User: What is the target, and what is its site like?

Model: It is a DUF4488 domain-containing protein from Bacteroidaceae, possibly just one domain of it. The site combines strands bearing hydrophobic side chains with loops offering backbone groups, polar residues and charges.

User: Here are the sequences.

Target: MKTRSLFLWVVSLFLGVTNLLAQDVQEKIPSTLNGVWQMCFYRSSSPNVVGELKTGNSLKILSDDGRFINLVMMQTGAIIIGYGTYKQESENSYTEYVEKNLHLPQLNGGKNVMQFELEENGNLMLVKYYLKTDRNGNKIDSWCHEIWKRVEMPSAYPENIIR

Starting minibinder: NKAKLKELRAFKRDELKALDDALKAVQASPEANSDAGEAMKRDLRVQMGFTRDMIQSLEEEIAK

Structure prediction before any mutation:
Amino acid sequence: MKTRSLFLWVVSLFLGVTNLLAQDVQEKIPSTLNGVWQMCFYRSSSPNVVGELKTGNSLKILSDDGRFINLVMMQTGAIIIGYGTYKQESENSYTEYVEKNLHLPQLNGGKNVMQFELEENGNLMLVKYYLKTDRNGNKIDSWCHEIWKRVEMPSAYPENIIR
Amino acid sequence: NKAKLKELRAFKRDELKALDDALKAVQASPEANSDAGEAMKRDLRVQMGFTRDMIQSLEEEIAK
Repeated sequence: MKTRSLFLWVVSLFLGVTNLLAQDVQEKIPSTLNGVWQMCFYRSSSPNVVGELKTGNSLKILSDDGRFINLVMMQTGAIIIGYGTYKQESENSYTEYVEKNLHLPQLNGGKNVMQFELEENGNLMLVKYYLKTDRNGNKIDSWCHEIWKRVEMPSAYPENIIR
Repeated sequence: NKAKLKELRAFKRDELKALDDALKAVQASPEANSDAGEAMKRDLRVQMGFTRDMIQSLEEEIAK
């Protein structure tokens, strides 16, 4: 039976490939996104004047256990407008697995692949994502851009905490 | 929680008004037809579209 030598050769190749694949996995995806982010936007009164970067009342919370919450801060309290889970895919990409999104309900039960760049030592996130359709299913094929600024924890708490 | 949804809807309606006012200001400027003016008008129209979509979502949630 001359085919036994070929079988042993194939088994040896399989074991070698397995070892090479195991050696290719050296680094975990960095967890640089966890924290609280505040949406920003440029505001200008004229097309030929560069707008100032201003913070809005929208927050994104990316927890270290892989959940996200989007909320809006109103005088009467916070309103959750979106939630789900997230996974960072690379230094420049993370995916939101959207359970609910009031702003973009066409994403409910799906995913949103976020491309991003970190600026200002990881404190400013420039995000873009692609939308095929609007909420009504009309084709829009548009890139959406967002700016998020990291909210830092204070070094001290105020003496007069409101209850 | 209809009261909070109605408050957010009112906020988004005000935001839509502000975006529309900004668009009209660009359209009336001497730079309206420059490359920068055209880019700013496109961005404002996109933002207005998303704001209208959010208002529609809020109206649907409130009606439940």

How are edits compared?

Model: Each design is compared with the template, the best design so far. All structures, and all verdicts on whether an edit helps, hurts or preserves binding, are computed rather than measured.

User: What does E60D do, in the binder's second helix?

Model: The predicted effect is neutral, so the template stays. The shorter aspartate keeps glutamate's salt bridge to target Arg135 as the binder shifts, suggesting either acid serves.

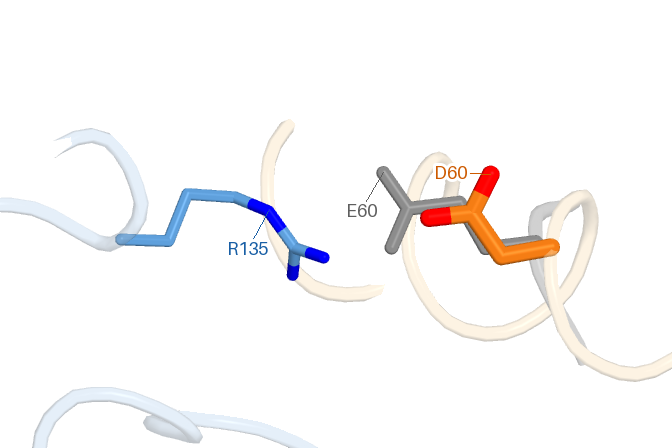
E60D beside target Arg135, with the old side chain gray, the new one orange and target residues blue. The close-ups each come from a single predicted structure, whose polar contacts are dashed; the discussion ignores those that don't recur across predictions.

User: And E31D, in the binder's loop?

Model: It comes out level in the prediction. Glutamate touches target Pro47 and hydrogen bonds to target Asn48, while aspartate keeps only the proline contact. That hydrogen bond appears dispensable.

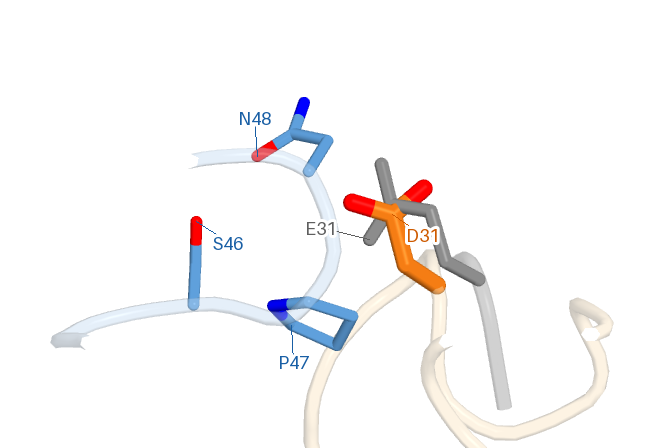
E31D with target Ser46, Pro47 and Asn48.

User: What about S57L, in the second helix?

Model: This design is less likely to bind, by the model. Serine hydrogen bonds to the target's Arg135 and Leu102 backbone. Leucine leaves the binder's placement uncertain, plausibly because it adds bulk and removes the hydroxyl those bonds need.

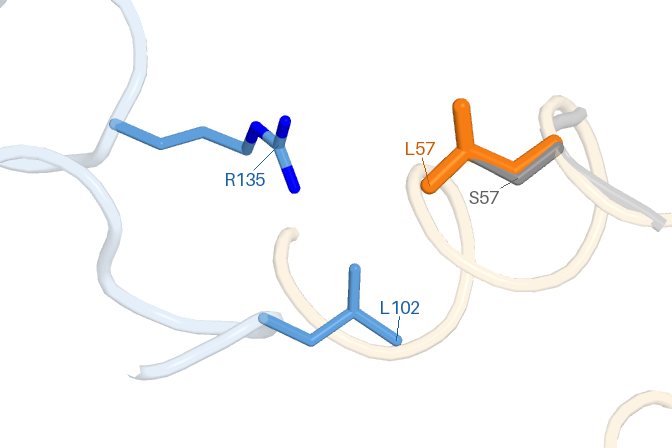
S57L with target Leu102 and Arg135, the old binder overlaid on the new pose.

User: How does L8H fare, in the first helix?

Model: The modelled interaction is about as strong. Leucine rests against target Val72 and Ile79; histidine meets target Val72 and Met74 and hydrogen bonds to target His103. Binder Glu7 and Phe50 lose some packing, perhaps offsetting that bond.

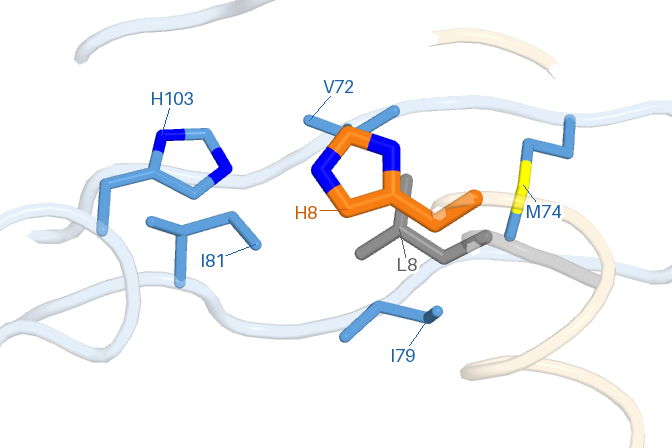
L8H among target Val72, Met74, Ile79, Ile81 and His103.

User: And L8F?

Model: Predicted binding is essentially unchanged, so leucine stays. The ring keeps the contacts with target Val72 and Ile79 and adds Met74. This hydrophobic patch seems to accept extra bulk without rewarding it.

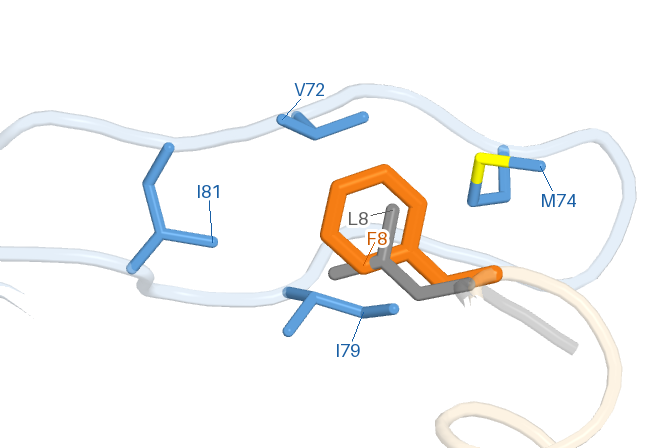
L8F with target Val72, Met74, Ile79 and Ile81.

User: What about E7Y, next door?

Model: It comes out behind in the prediction. Glutamate lies against target Met74 and Thr76, hydrogen bonding to the latter. With tyrosine no reliable arrangement emerges, so the large ring may be unable to reproduce that fit.

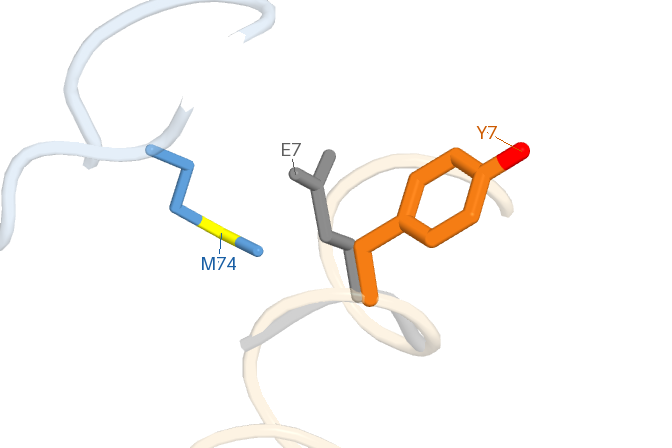
E7Y near target Met74, the old binder superimposed on the new pose.

User: What does M54Y do, in the second helix?

Model: The modelled interaction gets stronger, and this design becomes the template. Methionine touches target Ile81, Leu102 and His103, whereas tyrosine touches only His103, whose ring may suit an aromatic partner. The binder also shifts: its Glu7 gains a hydrogen bond to the target's Gln75 backbone, and its Phe50 trades target His103 and Leu104 for Ile140. The benefit could be partly indirect.

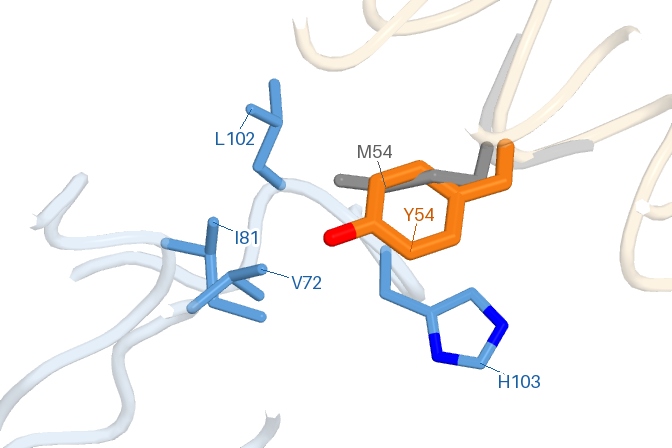
M54Y with target Val72, Ile81, Leu102 and His103.

User: And Q56I, on the same helix?

Model: The prediction is a near tie with the M54Y template. Both side chains lean on target Arg135, suggesting that glutamine's amide is not required.

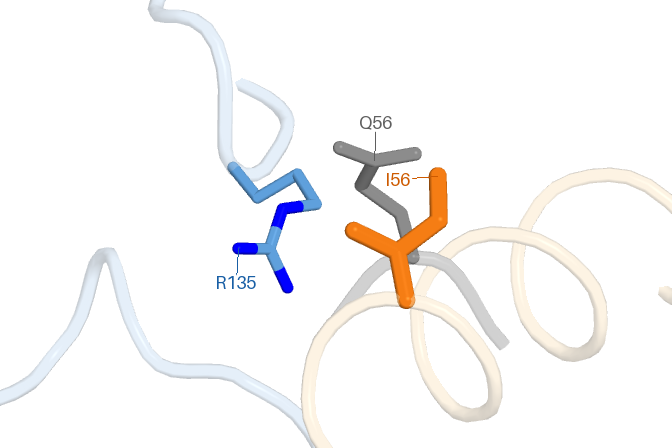
Q56I beside target Arg135.

User: What about G37F, early in that helix?

Model: The predicted effect is negative. Glycine only grazes target Pro47, and with phenylalanine the model cannot place the binder reliably. There may be too little room for a ring.

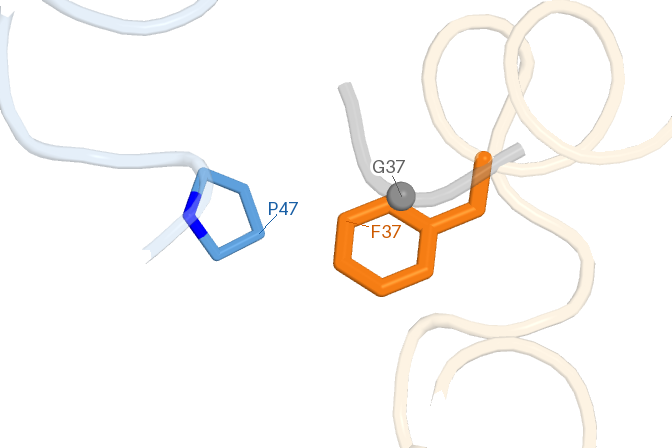
G37F beside target Pro47.

User: How does L8S fare?

Model: It is far less likely to bind, by the model. In this template leucine contacts target Val72, and serine yields no dependable pose. A small polar group probably covers that hydrophobic surface poorly.

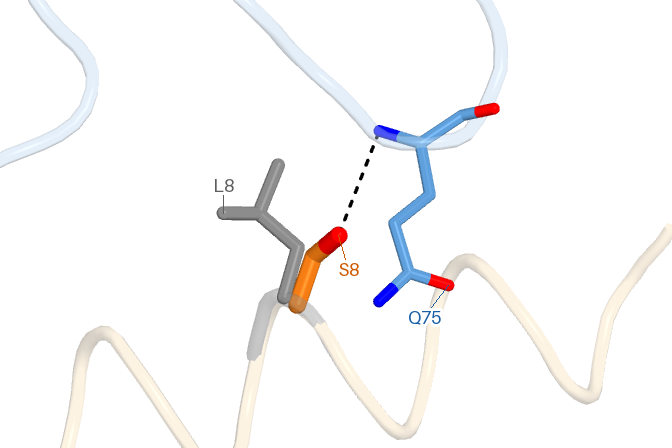
L8S with target Gln75, the old binder laid over the new pose.

User: And Q56T?

Model: The predicted effect is neutral. The binder moves, but threonine touches target Arg135 as glutamine does, so this position looks tolerant.

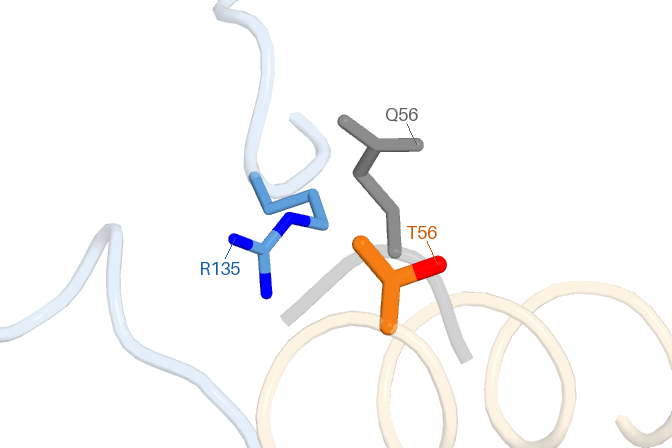
Q56T next to target Arg135.

User: What does L8M do?

Model: The modelled interaction gets weaker. Leucine's contact with target Val72 gives way to an uncertain placement, although methionine is also hydrophobic. Perhaps the position needs branched or ring-shaped bulk, though histidine and phenylalanine are judged on the earlier template.

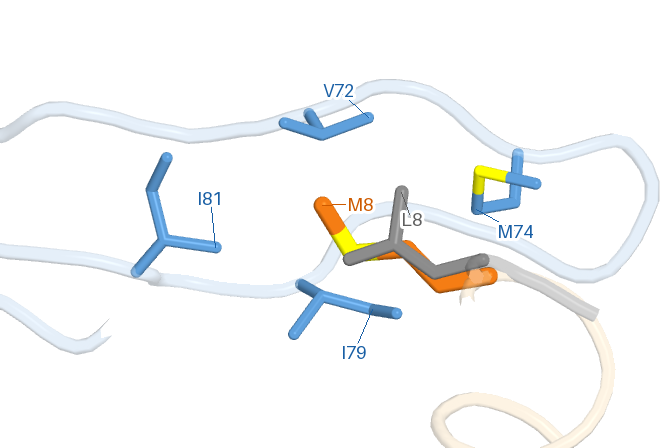
L8M among target Val72, Met74, Ile79 and Ile81.

User: What about D53I, in the second helix?

Model: It comes out far behind in the prediction. Aspartate sits against target Arg135 and near the like-charged target Asp134. Isoleucine removes that possible repulsion, yet no convincing complex forms, suggesting that a polar or acidic partner for the arginine matters more.

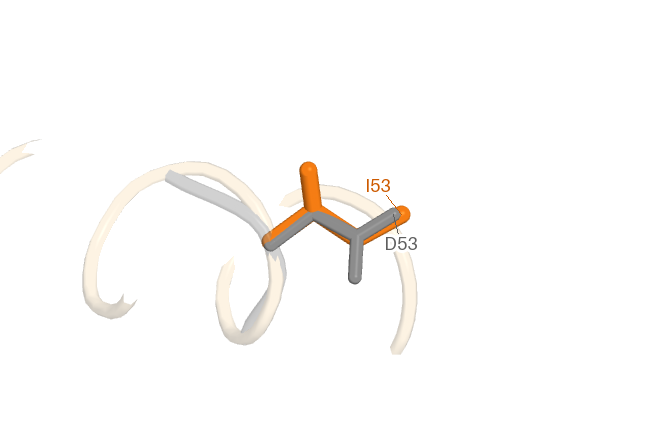
D53I with the old binder overlaid on the new pose and no target residue near enough to draw.

User: And K4P, near the start of the first helix?

Model: It is far more likely to bind, by the model, and joins M54Y in the template. Lysine touches only target Ile79, while proline nestles against target Thr76, Gly77 and Ile79. The backbone of binder Ala3 gains a hydrogen bond to target Thr76, although binder Glu7, Leu8 and Phe11 lose some packing. Proline is often tolerated in a helix's first turn, and its compact ring may let this end sit closer.

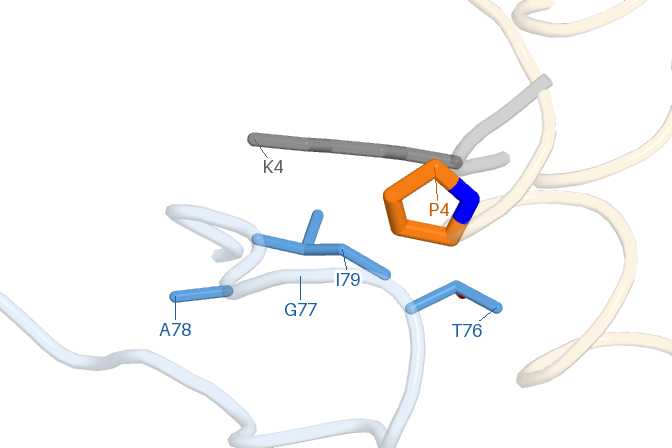
K4P with target Thr76, Gly77, Ala78 and Ile79.

User: What about A3E, just before it?

Model: Predicted binding holds steady, and alanine stays. Glutamate loses alanine's packing against target Thr76 but keeps the hydrogen bond, which uses the binder's backbone.

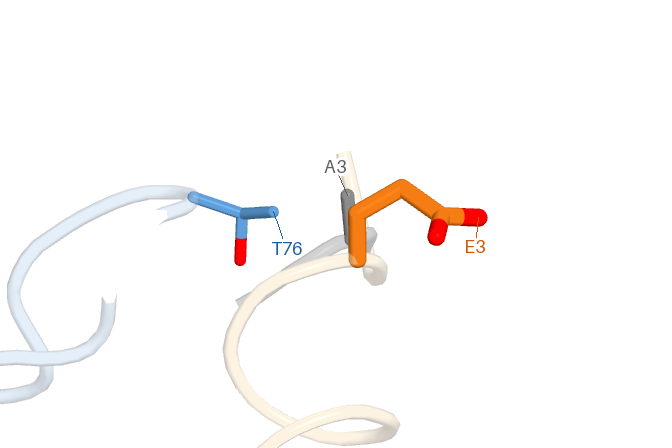
A3E beside target Thr76.

User: How does M40R/F50I fare, with both edits in the second helix?

Model: The modelled interaction gets much stronger, and both enter the template. Neither methionine nor arginine at binder position 40 holds a steady target contact. Binder Phe50 presses against target Leu104, Leu131, Ile140 and Cys144, whereas isoleucine only brushes that region. As the pose changes, binder Arg42 hydrogen bonds to the backbones of target Ile140 and Asp141, and binder Asp43 meets target Ser46. The smaller side chain may let the helix settle differently, but neither edit can be credited alone.

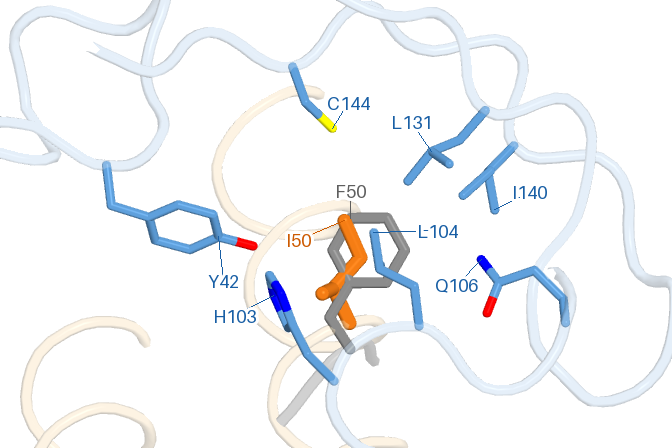
F50I with target Tyr42, His103, Leu104, Gln106, Leu131, Ile140 and Cys144.

User: And Q47R, between those positions?

Model: It comes out about even in the prediction, so glutamine stays. Glutamine skims target Tyr42 and Arg43, while arginine finds no lasting partner. Binder Asp43 also loses its packing with target Ser46, apparently at little cost.

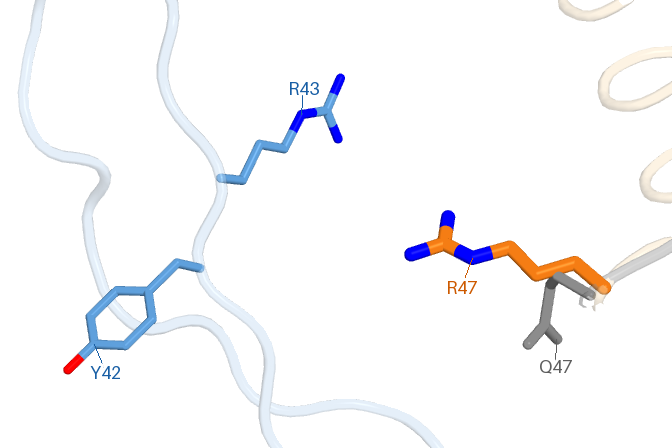
Q47R near target Tyr42 and Arg43.

User: What about P4L/V46F, one edit in each helix?

Model: The predicted effect is negative. Leucine touches the same target residues as proline, and phenylalanine lies against target Ser142 and Cys144, where valine scarcely reaches target Ile140 and Ser142. Binder Ile50 gains packing too, but hydrogen bonds are lost from binder Ala3 to target Thr76 and from binder Arg42 to target Ile140 and Asp141. Those losses may outweigh the added packing, though the two edits' effects cannot be separated.

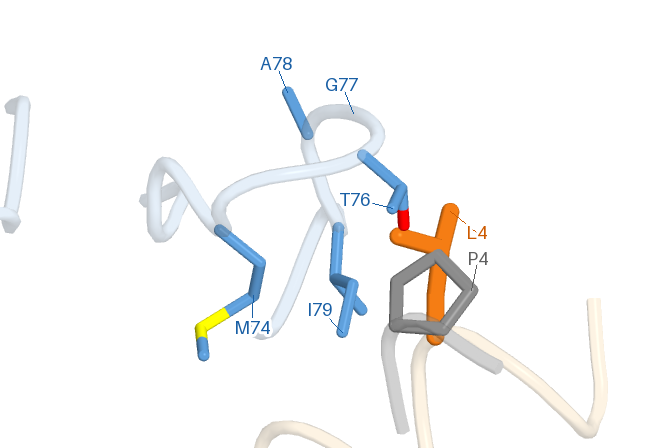
P4L with target Met74, Thr76, Gly77, Ala78 and Ile79.

User: Which design is best overall?

Model: K4P/M40R/F50I/M54Y, which comes out far ahead of the start in the prediction and has a confidently modelled interface.

Its sequence: NKAPLKELRAFKRDELKALDDALKAVQASPEANSDAGEARKRDLRVQMGITRDYIQSLEEEIAK

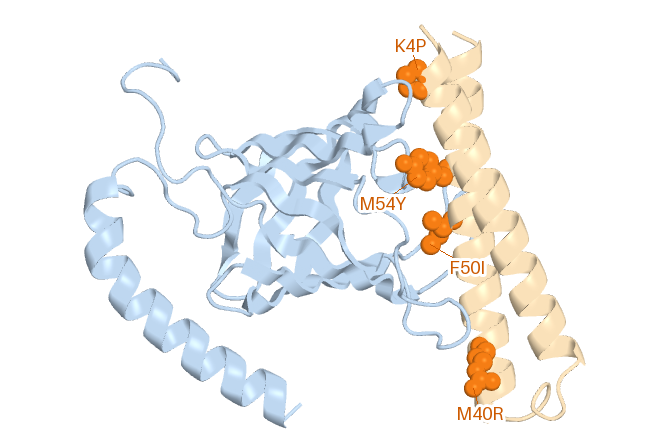
The whole final complex, with the target pale blue, the binder pale orange and side chains that differ from the start as orange spheres.

User: What does this target want from a binder?

Model: On the binder's first helix, the predictions favor Pro4 against target Thr76, Gly77 and Ile79, with hydrogen bonds to that threonine from binder Glu7 and the Ala3 backbone. Binder position 8 suits leucine or a ring beside the target's hydrophobic strands.

On the second helix, they favor binder Tyr54 against target His103, a small hydroxyl-bearing Ser57 by the target's Leu102 backbone, and acidic groups: binder Asp53 and Glu60 at target Arg135, and binder Glu61 at target Lys100. Binder Arg40 and Ile50 are favored as a pair, in a pose where binder Arg42 reaches the target's backbone.

They disfavor bulky replacements for binder Glu7, Gly37 and Ser57, isoleucine at 53, serine or methionine at 8, and extra packing that comes at the expense of backbone hydrogen bonds.